# Editing a minibinder against a Big-1 domain-containing protein

The starting design is a helical minibinder of 66 residues that lays its second and third helices across strands and loops of its target. That target is a Big-1 domain-containing protein from Enterobacteriaceae, possibly represented here by a single domain.

Target sequence: MEKTFHLQQIHCGRADQTHWHRNCRTARKVSLSADKTSVTADGTDSVTFSVKVTKDDAPVSGAAISWVTSGGVLSSESTLTGSAGGSTVKLTSEEAGEFTVTATVDGVGVTSEKITFAPAGA

Starting binder: LSELIDEADRLGDEALASGEEDDINQIIDNMNMLQMMVQDSGDKKVMKKFNAMIKRFIAKLARVRS

Structure prediction before any mutation:
């Protein structure tokens, strides 16, 4: 499952209705996806989260992504998008639970679906 | 991998000092490749070192772009 959030900024080019349109100019699209939604909490299964940042369908290179999780261990807490506009991290856990990962770009966060870490040996 | 992280940090500083966009994009791509290698290694010391390096680079990049 993929969540997409648009970063929107005000465009100053509209003279007659600019007040309510200011938030729609030059939006960055941030897509966050995970390759799995359920894994085992044994510390070896990982979920790979991928983010793609684009603006007007062009990849945004060098964008700083901050990663936060509600549980488990992330492979990185800060990454940069490459020339293709993408970045990835892995999440593992030895504790069972349902965790989410939030990727923040320019202060705007996108939160993943819940990732289920099932107890090992159950 | 520790040596590769040190090299990437140094090359990142050089790219930012030069201001060449092509150089900066190249080092970013190299850092992403290194990130995957670090993630696959599972070495917590190397992962911590890489994370510290990337945070410094991000901060420096933001200063250049501000």
């Amino acid at each position: 499952m993929e969540k997409t959030f648009h970063l929107q900024q005000i465009h100053c080019g509209r003279a007659d209705q600019t007040h309510w349109h200011r938030n729609c100019r030059t939006a960055r699209k941030v897509s966050l996806s995970a390759d799995k939604t359920s894994v085992t909490a044994d510390g070896t299964d990982s979920v790979t989260f991928s983010v793609k940042v684009t603006k007007d369908d062009a990849p945004v290179s060098g964008a700083a992504i901050s990663w936060v999780t509600s549980g488990g261990v992330l492979s990185s807490e800060s990454t940069l998008t490459g020339s293709a506009g993408g970045s990835t991290v892995k999440l593992t856990s030895e504790e069972a639970g349902e965790f989410t990962v939030t990727a923040t770009v320019d202060g705007v966060g996108v939160t993943s679906e819940k990732i289920t870490f099932a107890p090992a040996g159950a | 991998l520790s040596e590769l992280i040190d090299e990437a940090d140094r090359l990142g500083d050089e790219a930012l000092a030069s201001g060449e966009e092509d150089d900066i994009n190249q080092i970013i791509d190299n850092m992403n490749m290194l990130q995957m290698m670090v993630q696959d290694s599972g070495d917590k010391k190397v992962m911590k070192k890489f994370n510290a390096m990337i945070k410094r680079f991000i901060a420096k990049l933001a200063r250049v772009r501000s």

Every structure, contact and binding effect described here is computed, not measured.

Binder residues Ile28, Phe57 and Ile58 gather around target Leu80. Along helix 2, Asn25, Asp29, Asn32, Gln35 and Gln39 hydrogen bond to target Ser61, Ser83, Leu80, Thr88 and Ser75, respectively, often through the backbone. On helix 3, Asn51 bonds to target Ser75 and Ser76, and Arg65 to target Gly62. Binder Asp40 and Lys55 form salt bridges with target Lys90 and Glu77.

Each variant is made by editing the template, the best binder design so far, and is compared with it.

## Lysine 55 to glutamine, isoleucine 58 to threonine

This variant ranks worse than the starting design, which remains the template. Lys55 pairs with target Glu77, whereas neutral Gln55 only grazes target Ser78. Ile58 spans target Ala64, Ser78, Thr79 and Leu80, but the smaller, more polar threonine reaches just Leu80. Binder Asn51 also loses its bond to the target's Ser75 backbone. Either edit could be responsible.

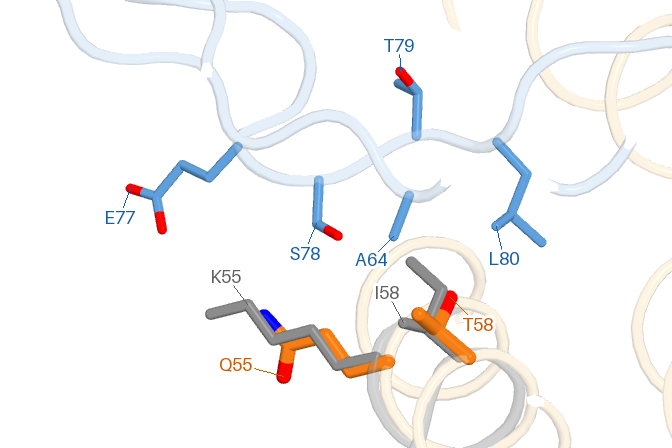
Isoleucine 58 to threonine and lysine 55 to glutamine, with old side chains gray, new ones orange, and target residues, including Glu77 and Leu80, blue. The close-ups each come from a single predicted structure, whose polar contacts are dashed; the text goes by what most predictions agree on, which may be fewer bonds.

## Leucine 4 to methionine, glutamine 39 to glutamate

The calculation favors this pair, and it becomes the template. Position 4, on helix 1, has no lasting target contact with either side chain. Glu39 bonds to target Ser75 and rests against Ser75 and Lys90, just as glutamine does. A negative charge beside that lysine may help, but the contacts themselves do not explain the gain.

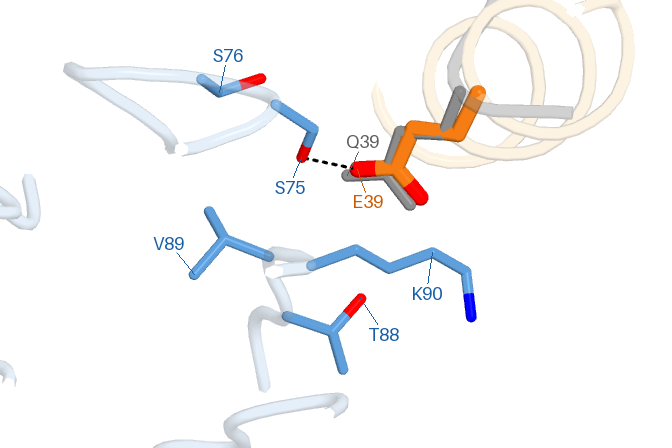
Glutamine 39 to glutamate beside target Ser75, Thr88 and Lys90.

## Asparagine 32 to aspartate, leucine 61 to tyrosine

By the model, this variant is far less likely to bind, and it is dropped. In the template, Asn32 bonds to the backbone of target Leu80 while Leu61 leans on the same residue. The variant cannot be placed reliably, so its contacts are unknown. Aspartate lacks the amide's hydrogen bond donor, and tyrosine may be too bulky here.

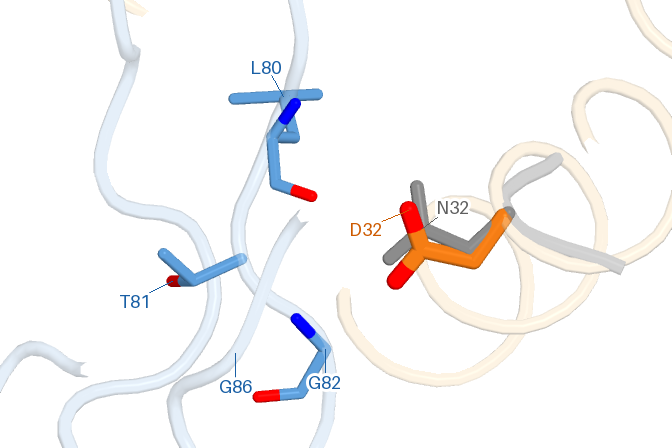
Asparagine 32 to aspartate, overlaid on the template's pose near target Leu80 and Gly86.

## Glutamine 35 to isoleucine, isoleucine 58 to lysine

These edits rank far lower and are not kept. No dependable arrangement on the target emerges. Isoleucine's side chain cannot reproduce the bond from Gln35 to the target's Thr88 backbone. Lysine would put a charge where Ile58 covers target Ser78, Thr79 and Leu80, and shielding a charge from water is usually costly.

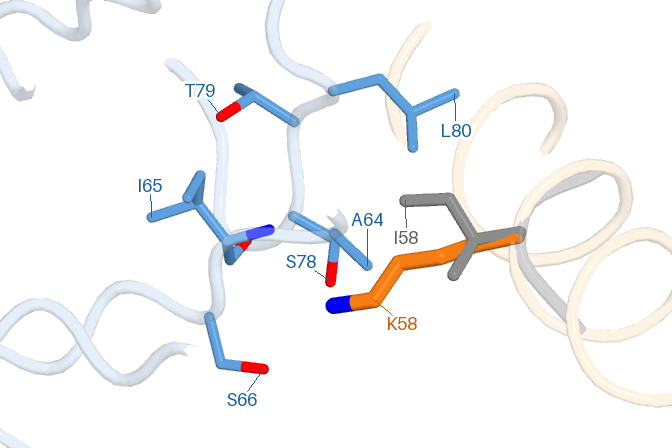
Isoleucine 58 to lysine, laid onto the template's pose by target Ser78, Thr79 and Leu80.

## Aspartate 29 to lysine, isoleucine 58 to tyrosine

The calculation strongly disfavors this variant, so the template stands. Asp29 bonds to both the backbone and side chain of target Ser83, and lysine cannot accept hydrogen bonds as a carboxylate does. Tyrosine may overfill the space Ile58 occupies beside target Leu80. Both explanations are tentative, because the variant's placement is uncertain.

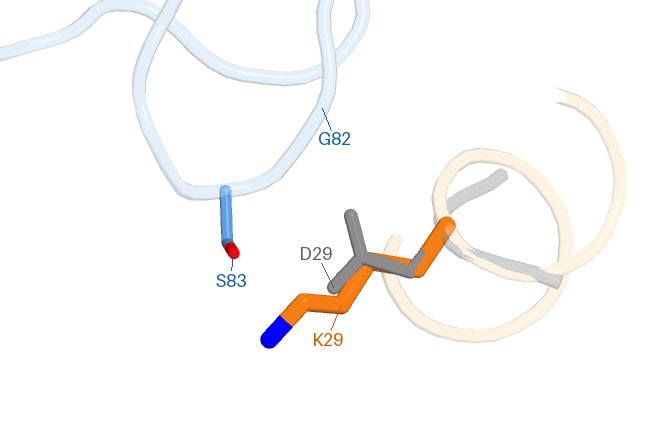
Aspartate 29 to lysine, superimposed on the template's pose at target Gly82 and Ser83.

## Aspartate 29 to asparagine, phenylalanine 57 to leucine

Together these edits are expected to hurt, and neither is carried forward. Asn29 retains the bond to the backbone of target Ser83 but gives up the side-chain bond and the packing. Leu57 scarcely reaches target Leu80, against which the phenylalanine ring sits. Even these conservative edits thin the interface in separate places.

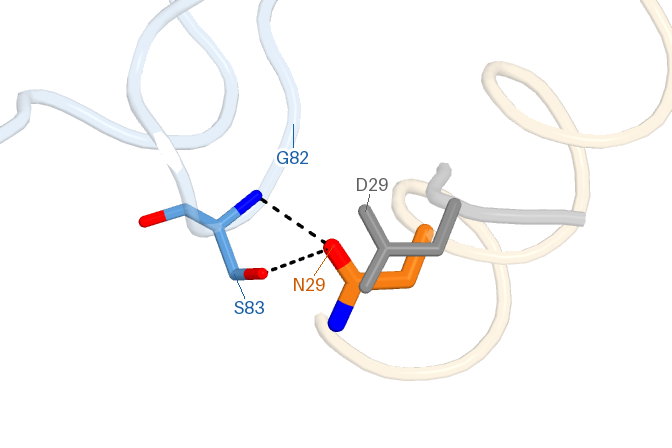
Aspartate 29 to asparagine next to target Gly82 and Ser83.

## Glutamate 20 to arginine, isoleucine 54 to arginine

This variant ranks higher and takes over as the template. Ile54 only brushes target Ser78 and Leu80, whereas Arg54 bonds to target Ser76 and the Ser78 backbone and lies along Thr79. A long hydrogen bond donor seems to suit this polar patch, although binder Lys55 loses its salt bridge to target Glu77. Loop position 20 makes no stable contact before or after, but its charge reversal could contribute.

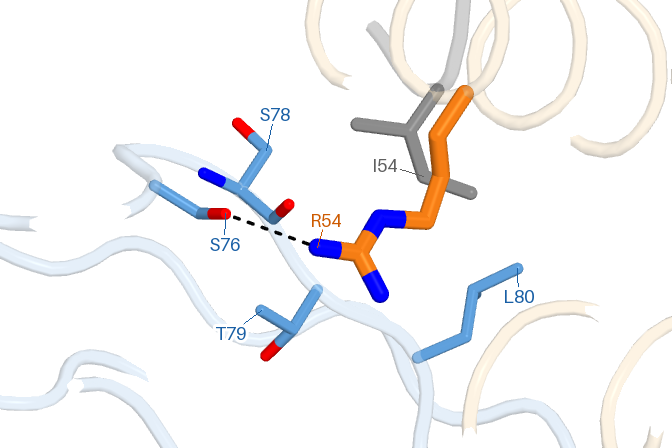
Isoleucine 54 to arginine among target Ser76, Ser78 and Thr79.

## Arginine 54 to tyrosine

The single edit ranks worse, so Arg54 stays. Tyrosine presses against target Thr79 and Leu80 and bonds to the Leu80 backbone, and binder Leu61 gains contact with that leucine too. However, arginine's bonds to target Ser76 and Ser78 disappear. Those bonds, or the positive charge, appear to be worth more than the added packing.

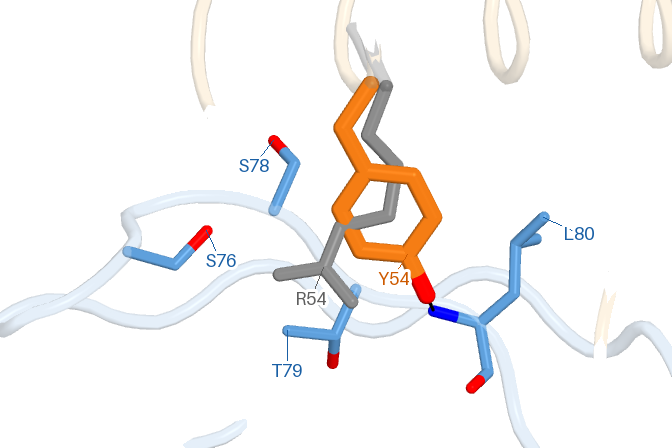
Arginine 54 to tyrosine with target Ser76, Ser78, Thr79 and Leu80.

## Glutamate 7 to methionine, lysine 48 to arginine

The model rates this variant as more likely to bind, and both edits enter the template. Neither position 7 on helix 1 nor position 48 on helix 3 holds a target contact, before or after. Binder Leu61 now settles against target Leu80, which could reflect a small shift of the helices, but no direct contact accounts for the result.

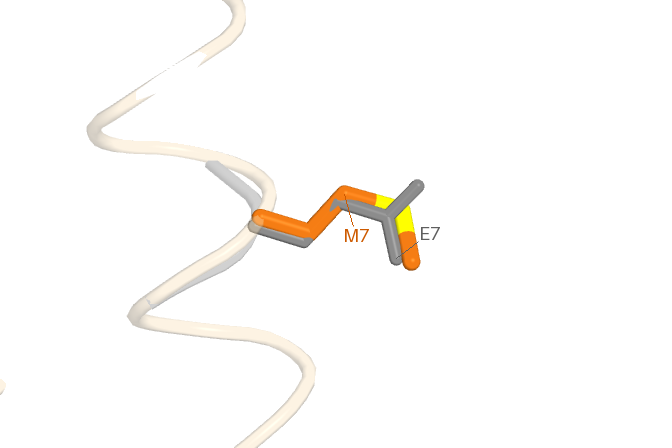
Glutamate 7 to methionine, with no target residue near enough to draw.

## Glutamate 39 to glutamine, arginine 54 to isoleucine

Restoring these starting residues ranks far worse, and the template is unchanged. Ile54 touches target Leu80 but forfeits arginine's contacts with Ser76, Ser78 and Thr79. Gln39 keeps target Ser75 and trades packing against Lys90 for a bond to the Thr88 backbone. Binder Asp40 gains a salt bridge to target Lys90, and binder Gln35 meets target Thr79, apparently without compensating. The result supports Glu39 and Arg54 as a pair.

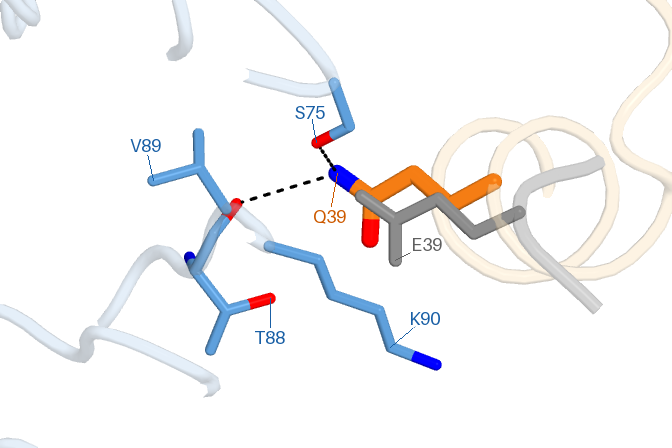
Glutamate 39 to glutamine near target Ser75, Thr88 and Lys90.

## Asparagine 25 to threonine, asparagine 51 to tyrosine

This pair is expected to hurt badly and is set aside. Thr25 rests on target Ser83 instead of bonding to Ser61 as asparagine does. Tyr51 keeps the bond to the target's Ser75 backbone and covers Ser75 and Ser76, but no longer bonds to Ser76. Both positions exchange a hydrogen bond for packing, seemingly a poor trade on these serine-bearing loops.

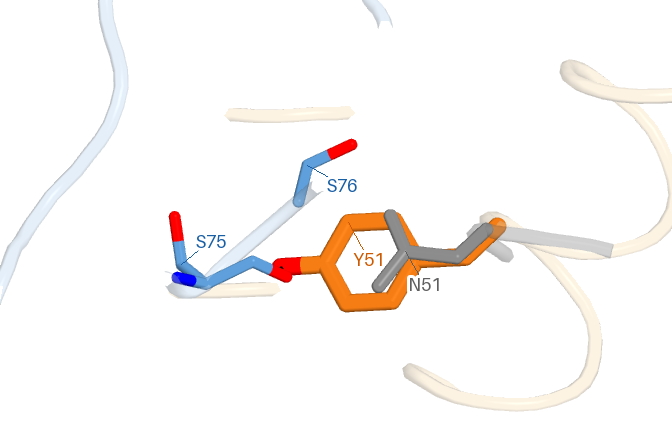
Asparagine 51 to tyrosine at target Ser75 and Ser76.

## Asparagine 51 to serine, phenylalanine 57 to tryptophan

The variant ranks much lower and is discarded. Serine appears too short to make Asn51's bonds to target Ser75 and Ser76, and it only skims Glu77. Trp57 lies against target Leu80 as phenylalanine does. The visible loss is at position 51, though a cost from the larger ring cannot be excluded.

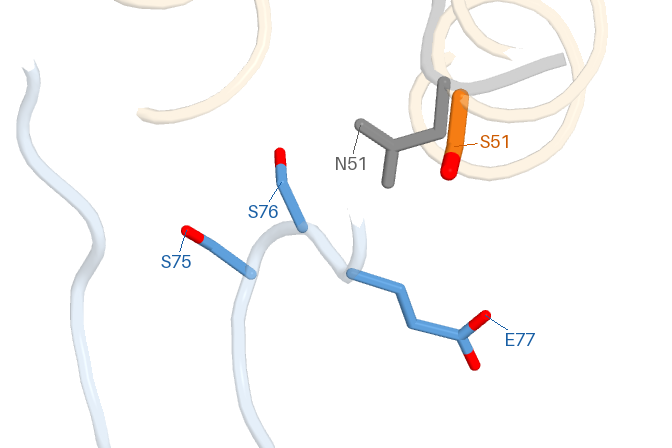
Asparagine 51 to serine alongside target Ser75, Ser76 and Glu77.

## Isoleucine 28 to glutamate, isoleucine 58 to glutamate

Binding is predicted to be far less likely, so both isoleucines stay. In the template they flank target Leu80, with Ile58 also covering target Ser78 and Thr79. The variant has no trustworthy position on the target. Carboxylates prefer water to a leucine side chain and probably break up this hydrophobic cluster.

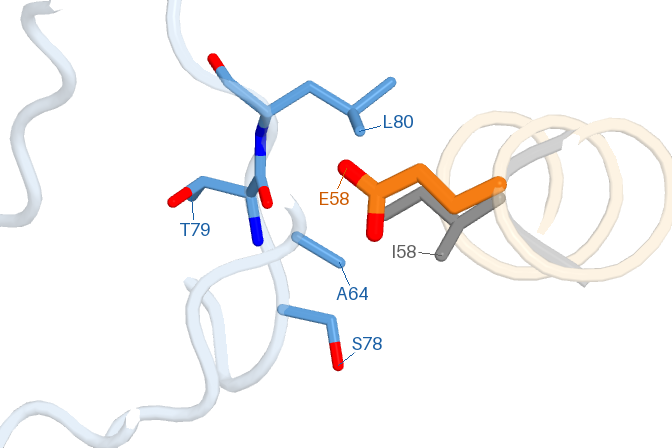
Isoleucine 58 to glutamate, overlaid on the template's pose near target Ala64, Thr79 and Leu80.

## Isoleucine 28 to tyrosine, phenylalanine 57 to leucine

These edits are heavily disfavored by the calculation and are left out. Tyr28 lies against target Ser61 and Gly62 instead of Leu80, while Leu57 maintains contact with target Leu80. Binder Asn32 gains a bond to the target's Gly86 backbone, and binder Lys55 pairs with target Glu77 again. A poorer fit around the central leucine may outweigh these additions.

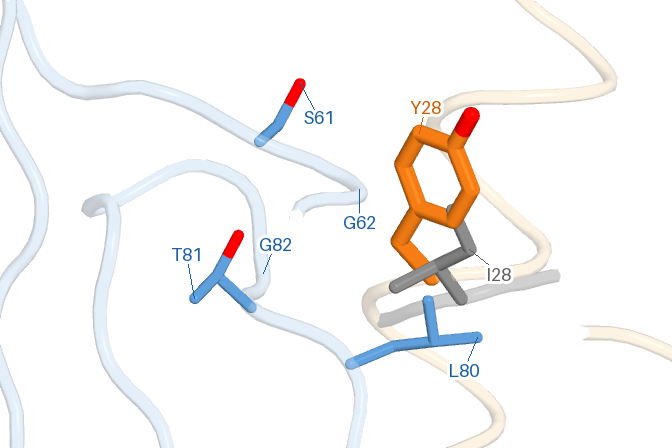
Isoleucine 28 to tyrosine with target Ser61, Gly62 and Leu80.

## Aspartate 29 to glutamate, arginine 65 to tyrosine

This variant ranks lower than the template and does not replace it. Glu29 preserves the bonds to target Ser83 and adds contact with Gly82. Position 65 is marginal either way, with arginine grazing target Ser61 and Gly62, and tyrosine only Gly62. Elsewhere, binder Asn25 loses target Ser61 and binder Leu61 leaves target Leu80, perhaps because the longer acid nudges the binder aside.

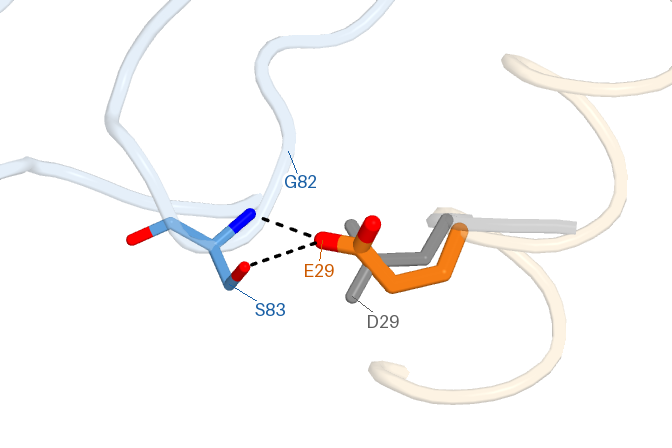
Aspartate 29 to glutamate beside target Gly82 and Ser83.

## Isoleucine 28 to leucine, glutamine 35 to histidine

The pair ranks far worse and is not adopted. Leu28 still meets target Leu80 and also reaches Ser61 and Gly62. His35 abandons glutamine's bond to the target's Thr88 backbone for a bond to Ser75 and contact with Val89. Binder Ile58 loses target Thr79, and binder Leu61 moves from target Leu80 to Gly62, suggesting a less suitable seating of helix 3.

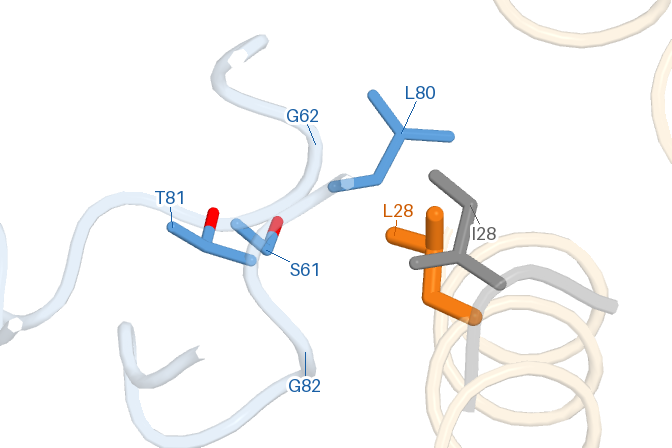
Isoleucine 28 to leucine among target Ser61, Gly62 and Leu80.

## Aspartate 29 to glutamate, leucine 61 to glycine

By the model, this variant is much less likely to bind, and the template holds. Glu29 keeps the bonds to target Ser83, though not the packing, and binder Asn25 again loses target Ser61. Glycine removes the binder's Leu61 contact with target Leu80 and tends to destabilize helices, which may explain the size of the drop.

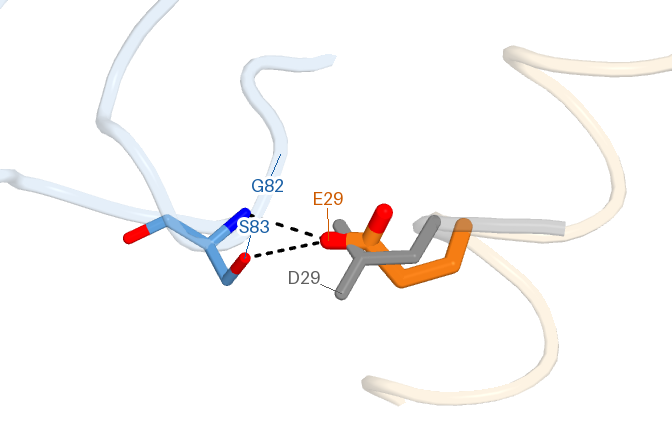
Aspartate 29 to glutamate in this variant, with target Gly82 and Ser83.

## Valine 38 to isoleucine

This edit is expected to help and joins the template. Neither side chain at this helix 2 position makes a persistent target contact, and binder Leu61 even slips off target Leu80. The contacts do not explain the gain, though the extra carbon might improve packing within the binder.

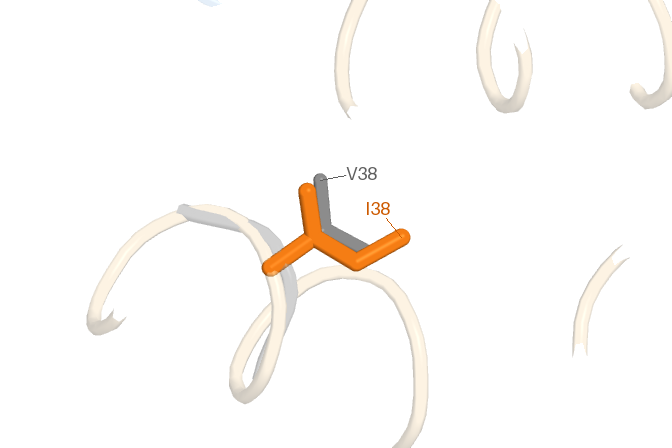
Valine 38 to isoleucine, with no target residue close enough to show.

## The final design

The Ile38 variant is the best overall, ranking far better than the starting design, with a confidently predicted interface. It carries Met4, Met7, Arg20, Ile38, Glu39, Arg48 and Arg54, of which only Glu39 and Arg54 steadily touch the target.

Final binder: LSEMIDMADRLGDEALASGREDDINQIIDNMNMLQMMIEDSGDKKVMRKFNAMRKRFIAKLARVRS

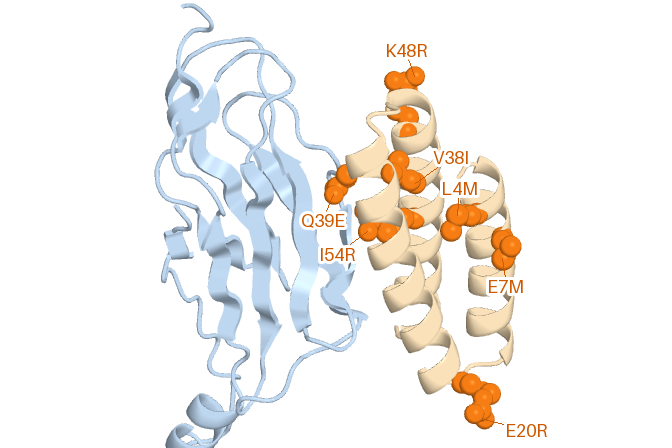
The final complex, with the target pale blue, the binder pale orange and side chains that differ from the start as orange spheres.

## What this target wants from a binder

The predictions favor a closely fitted hydrophobic cluster around target Leu80, made of binder Ile28, Phe57 and Ile58. Every variant that alters this cluster ranks lower, although each carries two edits, so individual costs are unresolved.

Around it, they favor polar side chains of suitable reach. On helix 2, these are Asn25 for target Ser61, the short acid Asp29 for target Ser83, the amides Asn32 and Gln35 for the target's backbone, and Glu39 beside target Ser75 and Lys90. On helix 3, Asn51 serves target Ser75 and Ser76, while the long donor Arg54 spans target Ser76 to Thr79. Positions without target contacts also deserve attention, as Ile38 shows.

The calculations argue against placing charges in the hydrophobic cluster, resizing its members, trading hydrogen bonds for bulk, or putting glycine at binder position 61. Several lower-ranked variants gain new contacts, so preserving the existing fit appears to matter more than simply touching more of the target.